# Fitting a nanobody around an arginine

An arginine on one of the target's helices lies at the centre of this binding site, with leucines and a methionine beside it and more charged side chains around the rim. The target is a DUF982 domain-containing protein from an unclassified Rhizobium, and the binder is a nanobody. All structures and binding effects described here are inferred by computation, not observed in experiments.

Target sequence: MDKNYWPDPVALKLPELGIRTVENTYDAAAYLMEEWPVDHGEAYDRALRMCLLSIRGKKQPATARRAFIDAANEAHIHIKLAA

Starting nanobody: QVQLAETGGGLVQPGGARTLSCAASESISSLDAVGWYRQAPGKPRELVAEIFSDGVKLYGDSLKGRFTISRDNAANTVNLQMNNLAPEDTALYYCNAFLSEGDDEYDYWGQGTQVTVSS

The two are predicted to dock like this:
């Protein structure tokens, strides 16, 4: 299994990009770094740290995914989780 | 236990530059990330910059490219070069080190060094 793959994708509604489905930690890190619509809080900082550590194998993809969801909630981004 | 010691703070004029240094009691190459946070009076602490063991760097979103983080393995320090300082950069600057061992996460903090940009 790809160490960066998320079996349960996260769908986001981003203000300028519309609905995007995040299926791996690389894409999550890219959205955090390049497309985040608000100022960064503590959940954002943790999410980016967990994504980068997960890419290096120091954290599981599930840890990065959970942190990403928490960052989206902090930013008040509408999300929908896979069933 | 990792102990962190910040140096380089002080009073600086607007437009000035300053380098902060963080010395660690353990090899910085054994830590997953080392970085700088700051806290101005009455404001929440915010990330300034962080460098990971593989050399990837993260910066806070309000720095406008004025700050540079670097690692000096020979000196066992992580340094923050701050340029074009303004009064809004006045804060207590803290060194932070992060280490993850499986599910255990460790954050270590220095006591902080004050940077004051005169108006």
């Amino acid at each position: 299994m790809d160490k960066n793959y998320w079996p349960d994708p996260v769908a986001l509604k981003l203000p300028e990009l519309g609905i995007r489905t995040v299926e791996n930690t690389y894409d999550a890190a890219a959205y955090l770094m390049e497309e985040w619509p608000v100022d960064h809080g503590e959940a954002y900082d943790r999410a980016l740290r967990m994504c980068l550590l997960s890419i290096r194998g120091k954290k599981q993809p599930a840890t990065a995914r959970r942190a990403f969801i928490d960052a989206a909630n902090e930013a008040h981004i509408h999300i929908k989780l896979a069933a | 236990q990792v102990q962190l010691a910040e140096t380089g703070g002080g009073l600086v004029q607007p437009g000035g530059a300053r380098t902060l240094s963080c010395a660690a009691s353990e090899s910085i190459s054994s830590l997953d990330a080392v970085g700088w946070y700051r806290q101005a009076p009455g404001k929440p602490r915010e990330l300034v910059a962080e460098i990971f063991s593989d050399g990837v760097k993260l910066y806070g979103d309000s720095l406008k490219g004025r700050f540079t983080i670097s690692r000096d393995n020979a000196a066992n320090t992580v340094n923050l070069q701050m340029n074009n300082l303004a009064p809004e950069d006045t804060a207590l600057y803290y060194c932070n080190a992060f280490l993850s061992e499986g599910d255990d996460e460790y954050d270590y903090w220095g006591q902080g060094t004050q940077v004051t940009v005169s108006s």

Numbering runs sequentially along each chain and follows no antibody scheme. The central arginine is target Arg49, initially met by the binder's Tyr37, Glu50, Phe52, Asn96, Phe98 and Asp107. Every substitution is made in the binder, and each design is compared with its parent, the best design so far.

## 1. F52W and S100P

Does a variant with F52W in CDR2 and S100P in CDR3 hold on to the target more tightly?

Result: Seemingly not; its predicted grip loosens greatly. In the parent, Phe52 rests against target Arg49, Leu52 and Leu53, and Ser100 hydrogen-bonds to target Lys58 and Lys59. The variant cannot be placed reliably. Tryptophan may crowd the helix and proline may distort the loop, but their effects cannot be separated.

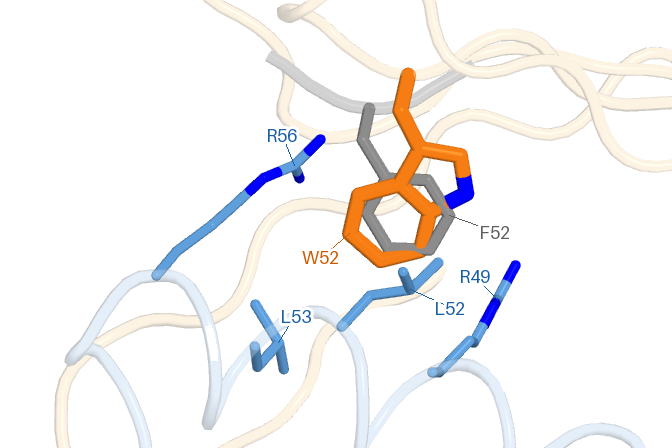
F52W near target Arg49, Leu52, Leu53 and Arg56, with the old side chain gray, the new one orange and target residues blue. Only one of the repeated predictions is pictured each time, with dashes for its possible hydrogen bonds; the text goes by what most predictions agree on, which may be fewer bonds.

## 2. F52Y and F98W

Would you expect F52Y, together with F98W in CDR3, to destabilise the complex?

Result: Yes, the complex is likely much less stable. Binder Phe98 normally covers target Arg49, Met50 and Leu53, sharing two partners with Phe52. With both rings enlarged and given polar groups, no dependable arrangement emerges. Either change could be responsible.

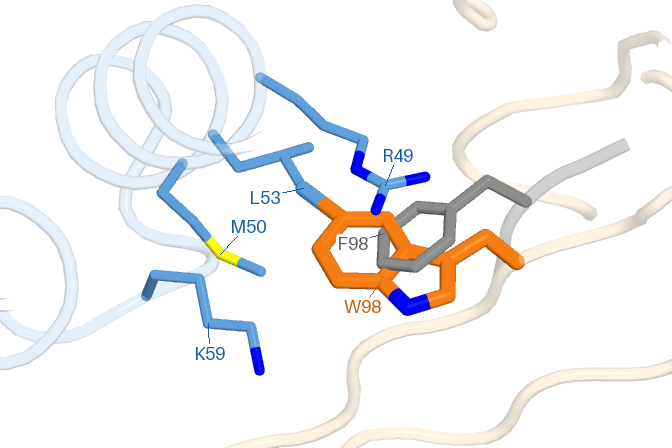
F98W near target Arg49, Met50, Leu53 and Lys59.

## 3. A33V

Is the variant with A33V in CDR1 worse at binding than the parent?

Result: No, it is predicted to be better. Alanine makes no consistent contact here, whereas valine reaches target Arg49 and Leu53. Its two extra methyl groups probably fill a small gap beside the leucine and the arginine's hydrocarbon stem. A33V is carried forward.

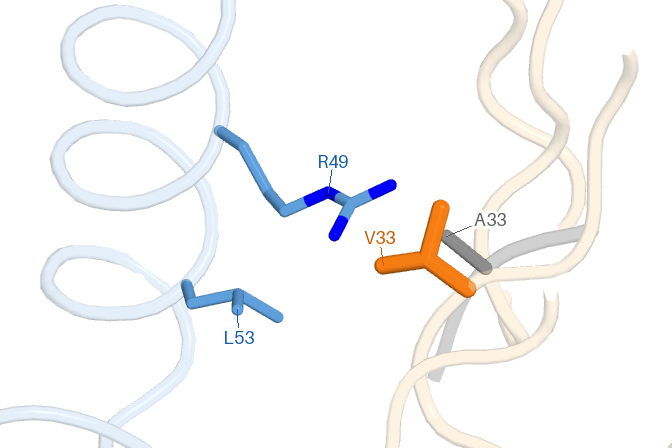
A33V beside target Arg49 and Leu53.

## 4. V33W

True or false: V33W makes the nanobody a weaker binder.

Result: True, it is predicted to become far weaker. Valine's fit against target Arg49 and Leu53 gives way to an uncertain binding geometry. A space that suits valine is probably too small for tryptophan's double ring.

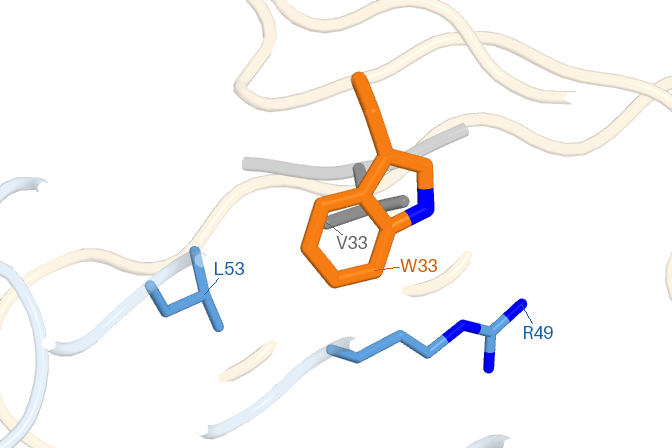
V33W beside target Arg49 and Leu53.

## 5. D54G and S100V

True or false: a variant with D54G in CDR2 and S100V would outperform the parent.

Result: False, the two are predicted to roughly tie. Glycine gives up Asp54's salt bridge and only grazes target Arg56, although binder Ser53 gains a hydrogen bond to it. Val100 keeps the backbone hydrogen bond to target Lys58 and lies against both Lys58 and Lys59, but loses serine's hydrogen bond to the latter. Binder Phe52 also loses touch with target Arg56, and binder Asp107 with target Arg49. Gains and losses may cancel, and the parent stays.

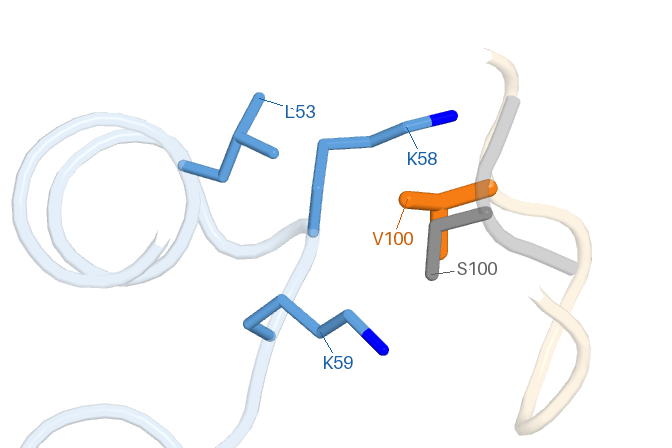
S100V near target Leu53, Lys58 and Lys59.

## 6. N96D

Does the variant with N96D in CDR3 grip the target more tightly?

Result: Seemingly not; its predicted grip loosens. The hydrogen bond to target Arg49 becomes a salt bridge, but binder Asp107 loses its own bridge to that arginine, and binder Phe52 leaves target Arg56. With binder Glu50 already pairing with Arg49, another acid may add little while being costly to shield from water.

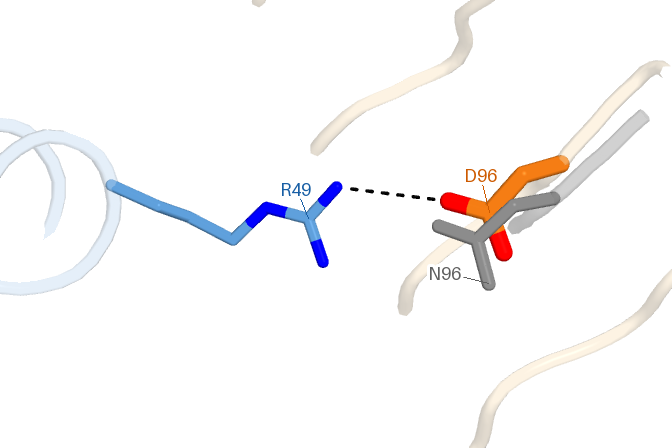
N96D beside target Arg49.

## 7. N96D and E105D

Would you expect N96D and E105D, both in CDR3, to destabilise the complex?

Result: Yes, the complex is likely destabilised. Asp96 again pairs with target Arg49 while binder Asp107 lets go. Glu105 bridges target Arg46 and Lys59, but the shorter aspartate reaches only Lys59, and binder Ser100 loses its hydrogen bond to that lysine. Since N96D is unfavourable alone, the effect of E105D remains unclear.

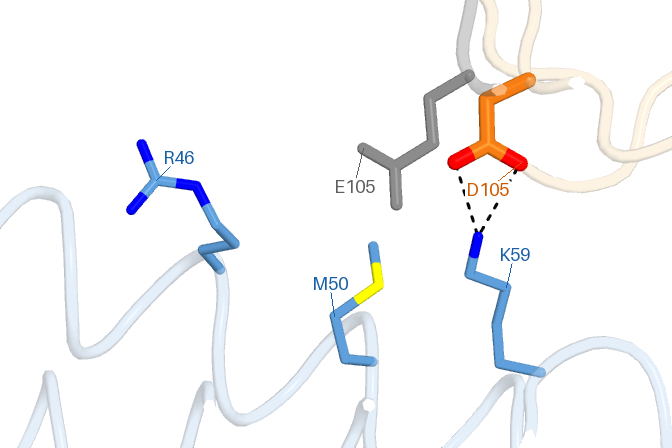
E105D near target Arg46, Met50 and Lys59.

## 8. S100D

Is the S100D variant a poorer binder than the parent?

Result: Yes, it is predicted to be far worse. Aspartate forms a salt bridge with target Lys59, replacing serine's hydrogen bond, but the backbone hydrogen bond to target Lys58 disappears. The acid may shift the loop or compete with binder Glu105 for Lys59. A nearby positive charge does not guarantee that an acid will help.

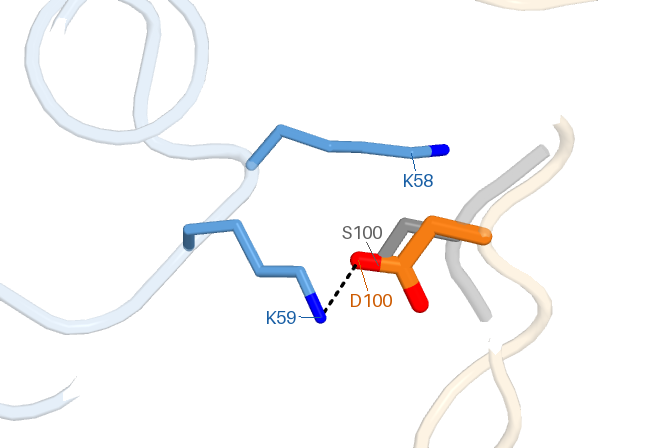
S100D beside target Lys58 and Lys59.

## 9. G102K

True or false: G102K, in CDR3, weakens binding.

Result: True, predicted binding weakens. Both glycine and lysine merely brush target Lys59, and binder Phe52 loses contact with target Arg56. These contacts explain little. Added positive charge near a basic surface, or the loss of glycine's flexibility, may be the cause.

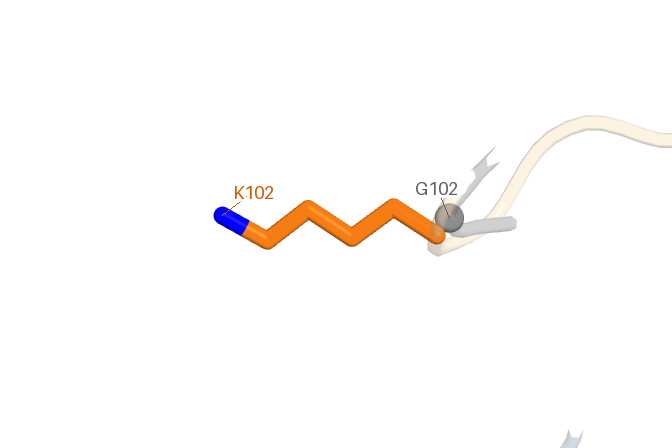
G102K, with no target residue near enough to draw.

## 10. V56F

True or false: a variant with V56F in CDR2 would outperform the parent.

Result: True, it is predicted to outperform it. Valine leans on target Arg56, whereas phenylalanine settles against target Leu52. Covering that leucine with a nonpolar ring plausibly outweighs the contacts with Arg56 lost here and at binder Phe52. V56F joins A33V in the parent.

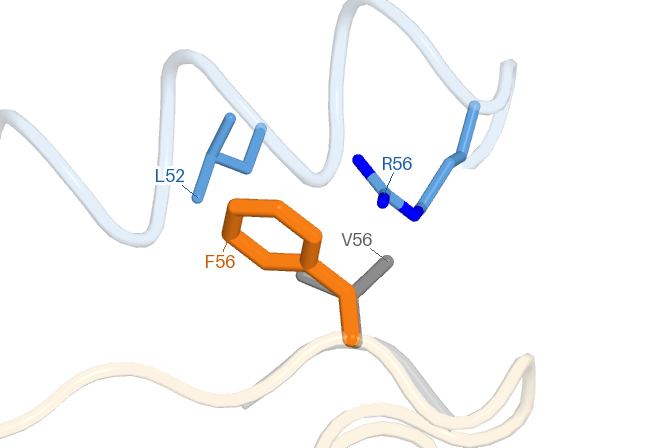
V56F near target Leu52 and Arg56.

## 11. L58R

Does the variant with L58R in CDR2 hold the target more firmly?

Result: Seemingly not; its predicted grip is far looser. Leucine touches target Leu48 and Leu52. Arginine keeps the Leu48 contact and gains a salt bridge to target Asp45 and a hydrogen bond to its backbone, but comes close to target Arg49. Repulsion, plus a charge placed on a nonpolar patch, probably outweighs the new bonds.

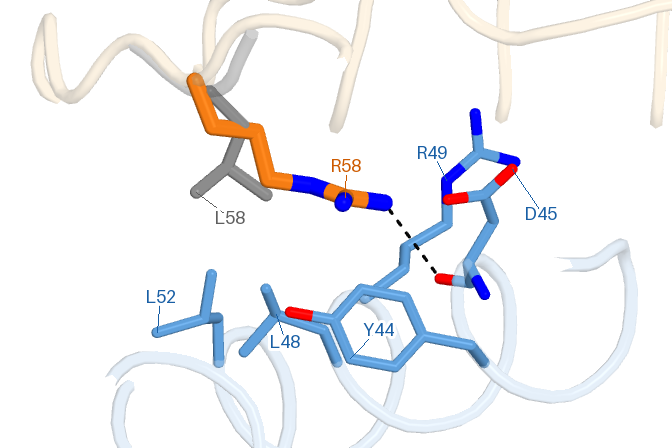
L58R among target Tyr44, Asp45, Leu48, Arg49 and Leu52.

## 12. L58V and S100V

Would you expect L58V with S100V to destabilise the complex?

Result: No, the complex is likely stabilised. Val58 keeps target Leu48 and gives up target Leu52, which binder Phe52 and Phe56 still cover. Val100 trades a hydrogen bond to target Lys59 for packing against Lys58 and Lys59, whose long stems can suit a small nonpolar neighbour. The gain comes despite binder Asp107 losing its salt bridge to target Arg49. Neither substitution can be credited alone, and both are carried forward.

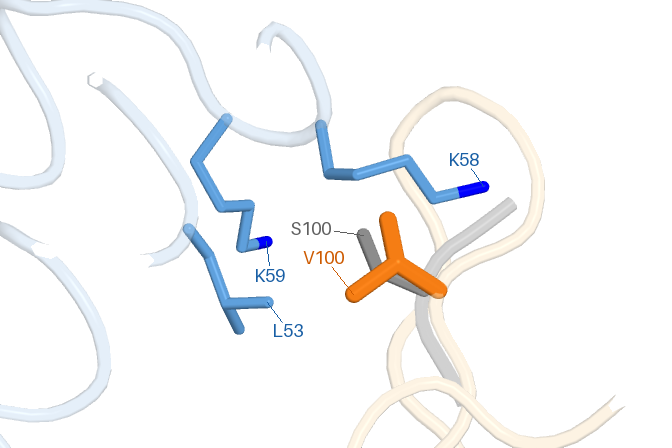
S100V alongside target Leu53, Lys58 and Lys59.

## 13. V33Y and F52G

Is a variant with V33Y and F52G worse at binding than the parent?

Result: Yes, it is predicted to be much worse. Val33 and Phe52 both touch target Arg49 and Leu53, so this design effectively moves a ring from one position to the other. No trustworthy complex emerges. Tyrosine may be too large, or glycine may leave a hollow, or both.

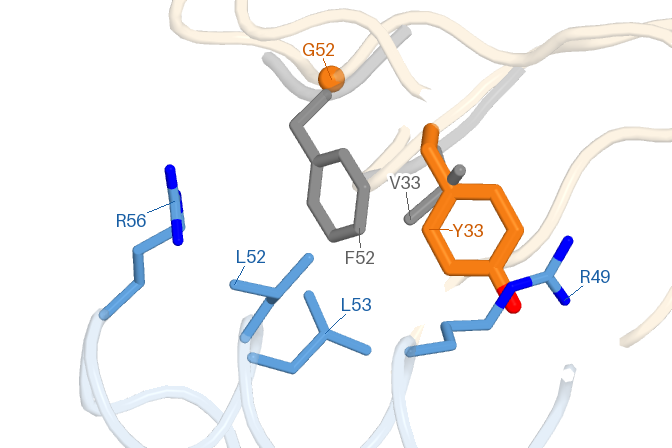
V33Y and F52G, laid onto the earlier design's pose, near target Arg49, Leu52, Leu53 and Arg56.

## 14. D54S

True or false: D54S makes the nanobody a weaker binder.

Result: True, it is expected to become far weaker. Serine cannot reproduce aspartate's salt bridge to target Arg56, and the binder's placement becomes uncertain. Yet design 5 loses the same bridge at no net predicted cost. There, glycine's flexibility, the hydrogen bond from binder Ser53 or the accompanying S100V may compensate, so the charge's importance seems to depend on context.

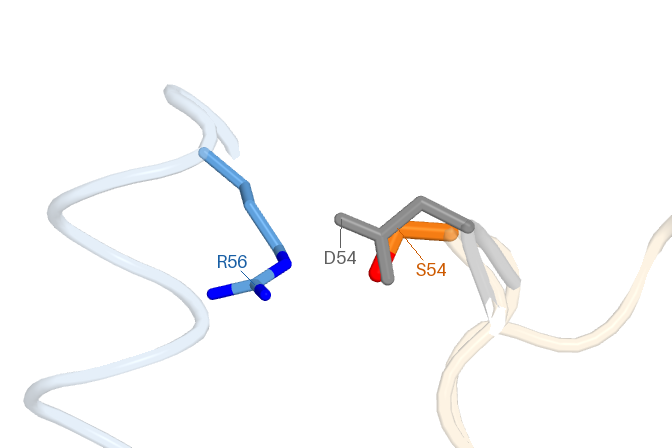
D54S, laid onto the earlier design's pose, beside target Arg56.

## 15. F98W

True or false: F98W alone would outperform the parent.

Result: False, it is predicted to fall far short. Tryptophan retains target Arg49 and Met50 but loses Leu53. Binder Glu105 stops packing against target Lys59, while binder Phe52 regains target Arg56. The larger ring probably sits differently and disturbs its neighbours, which may also contribute to the outcome of design 2.

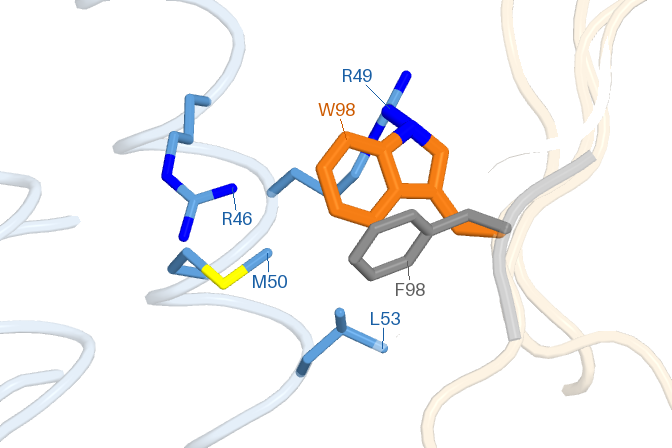
F98W among target Arg46, Arg49, Met50 and Leu53.

## 16. D32G

Does the variant with D32G in CDR1 cling to the target more tightly?

Result: Seemingly not; its predicted grip loosens sharply. Asp32 forms a salt bridge with target Lys58, and with glycine the modelling finds no convincing binding mode. The missing charge could explain this, as could a floppier loop.

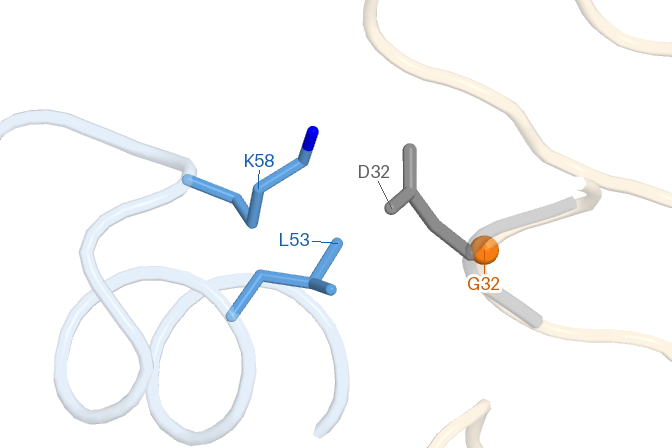
D32G, laid onto the earlier design's pose, near target Leu53 and Lys58.

## 17. D32Q

Would you expect D32Q to destabilise the complex?

Result: Yes, it is likely destabilised by a wide margin. Glutamine can hydrogen-bond but has no charge to pair with target Lys58, and again the binder has no reliable position. Two very different neutral replacements faring alike suggests that the negative charge matters.

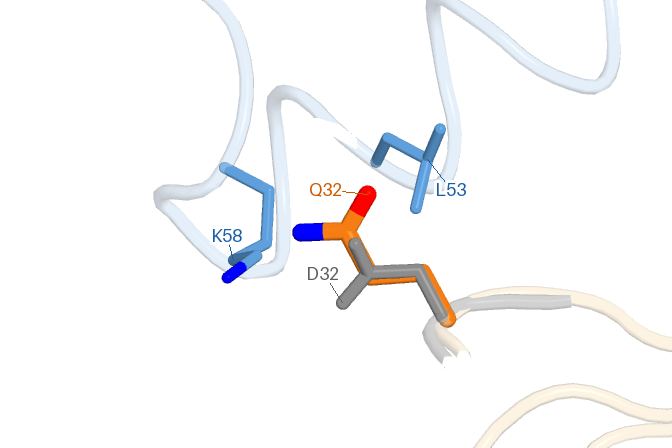
D32Q, laid onto the earlier design's pose, near target Leu53 and Lys58.

## 18. F56V

Is the F56V variant worse at binding than the parent?

Result: Yes, it is predicted to be worse. The ring's contact with target Leu52 goes, and binder Val56 and Phe52 both return to target Arg56. This mirrors design 10 and supports the inference that covering the leucine is worth more.

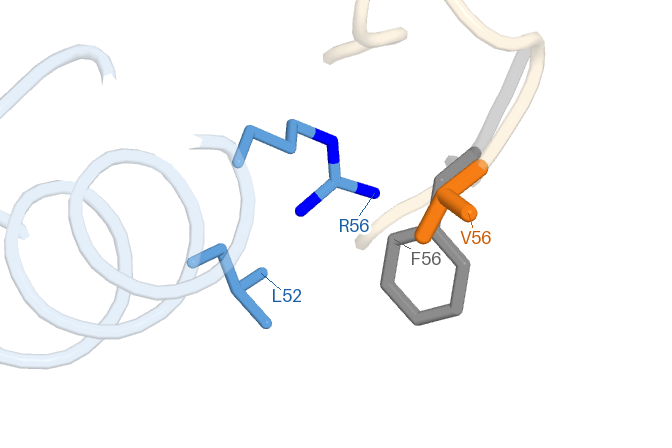
F56V near target Leu52 and Arg56.

## 19. F52L and E105I

True or false: F52L with E105I weakens binding.

Result: True, predicted binding becomes far weaker. Leucine replaces the ring lying across target Arg49, Leu52 and Leu53, while isoleucine removes the charge bridging target Arg46 and Lys59. The resulting complex is too uncertain to read, and either loss could be to blame.

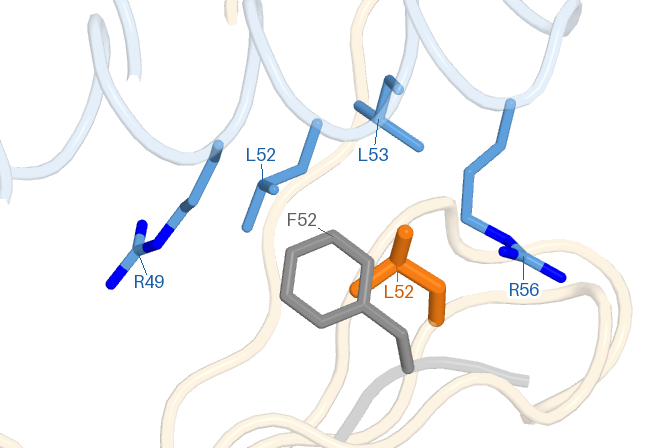
F52L among target Arg49, Leu52, Leu53 and Arg56.

## What this target wants from a binder

The best overall is design 12, carrying A33V, V56F, L58V and S100V. It has a confidently modelled interface and is predicted to bind far better than the starting nanobody.

Final sequence: QVQLAETGGGLVQPGGARTLSCAASESISSLDVVGWYRQAPGKPRELVAEIFSDGFKVYGDSLKGRFTISRDNAANTVNLQMNNLAPEDTALYYCNAFLVEGDDEYDYWGQGTQVTVSS

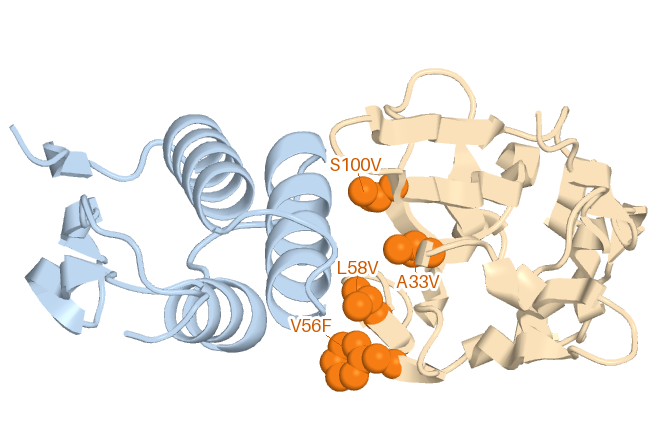
The final complex, with the target pale blue, the binder pale orange and side chains that differ from the start as orange spheres.

The predictions favor a closely fitted nonpolar centre. Binder Val33, Phe52 and Phe98 gather around target Arg49 and Leu53, and Phe56 covers target Leu52. Valines at binder positions 58 and 100, supported as a pair, meet target Leu48 and the two lysines respectively. Every design that replaces Phe52 fares badly, though each also changes a second position.

They also favor keeping the existing polar partners. Binder Asn96 is preferred to aspartate at target Arg49, alongside the untested Tyr37 and Glu50. At the rim, binder Asp32 pairs with target Lys58, Asp54 with Arg56, and Glu105 with Arg46 and Lys59. The case for an acid is clearest at position 32, depends on context at 54 and is not isolated at 105.

The changes to avoid, according to the predictions, are tryptophan at binder positions 33 or 98, positive charge at 58 or 102, and extra acids at 96 or 100. Despite the site's many charges, the modelled improvements come from well-sized nonpolar side chains, and no design that adds a salt bridge comes out ahead.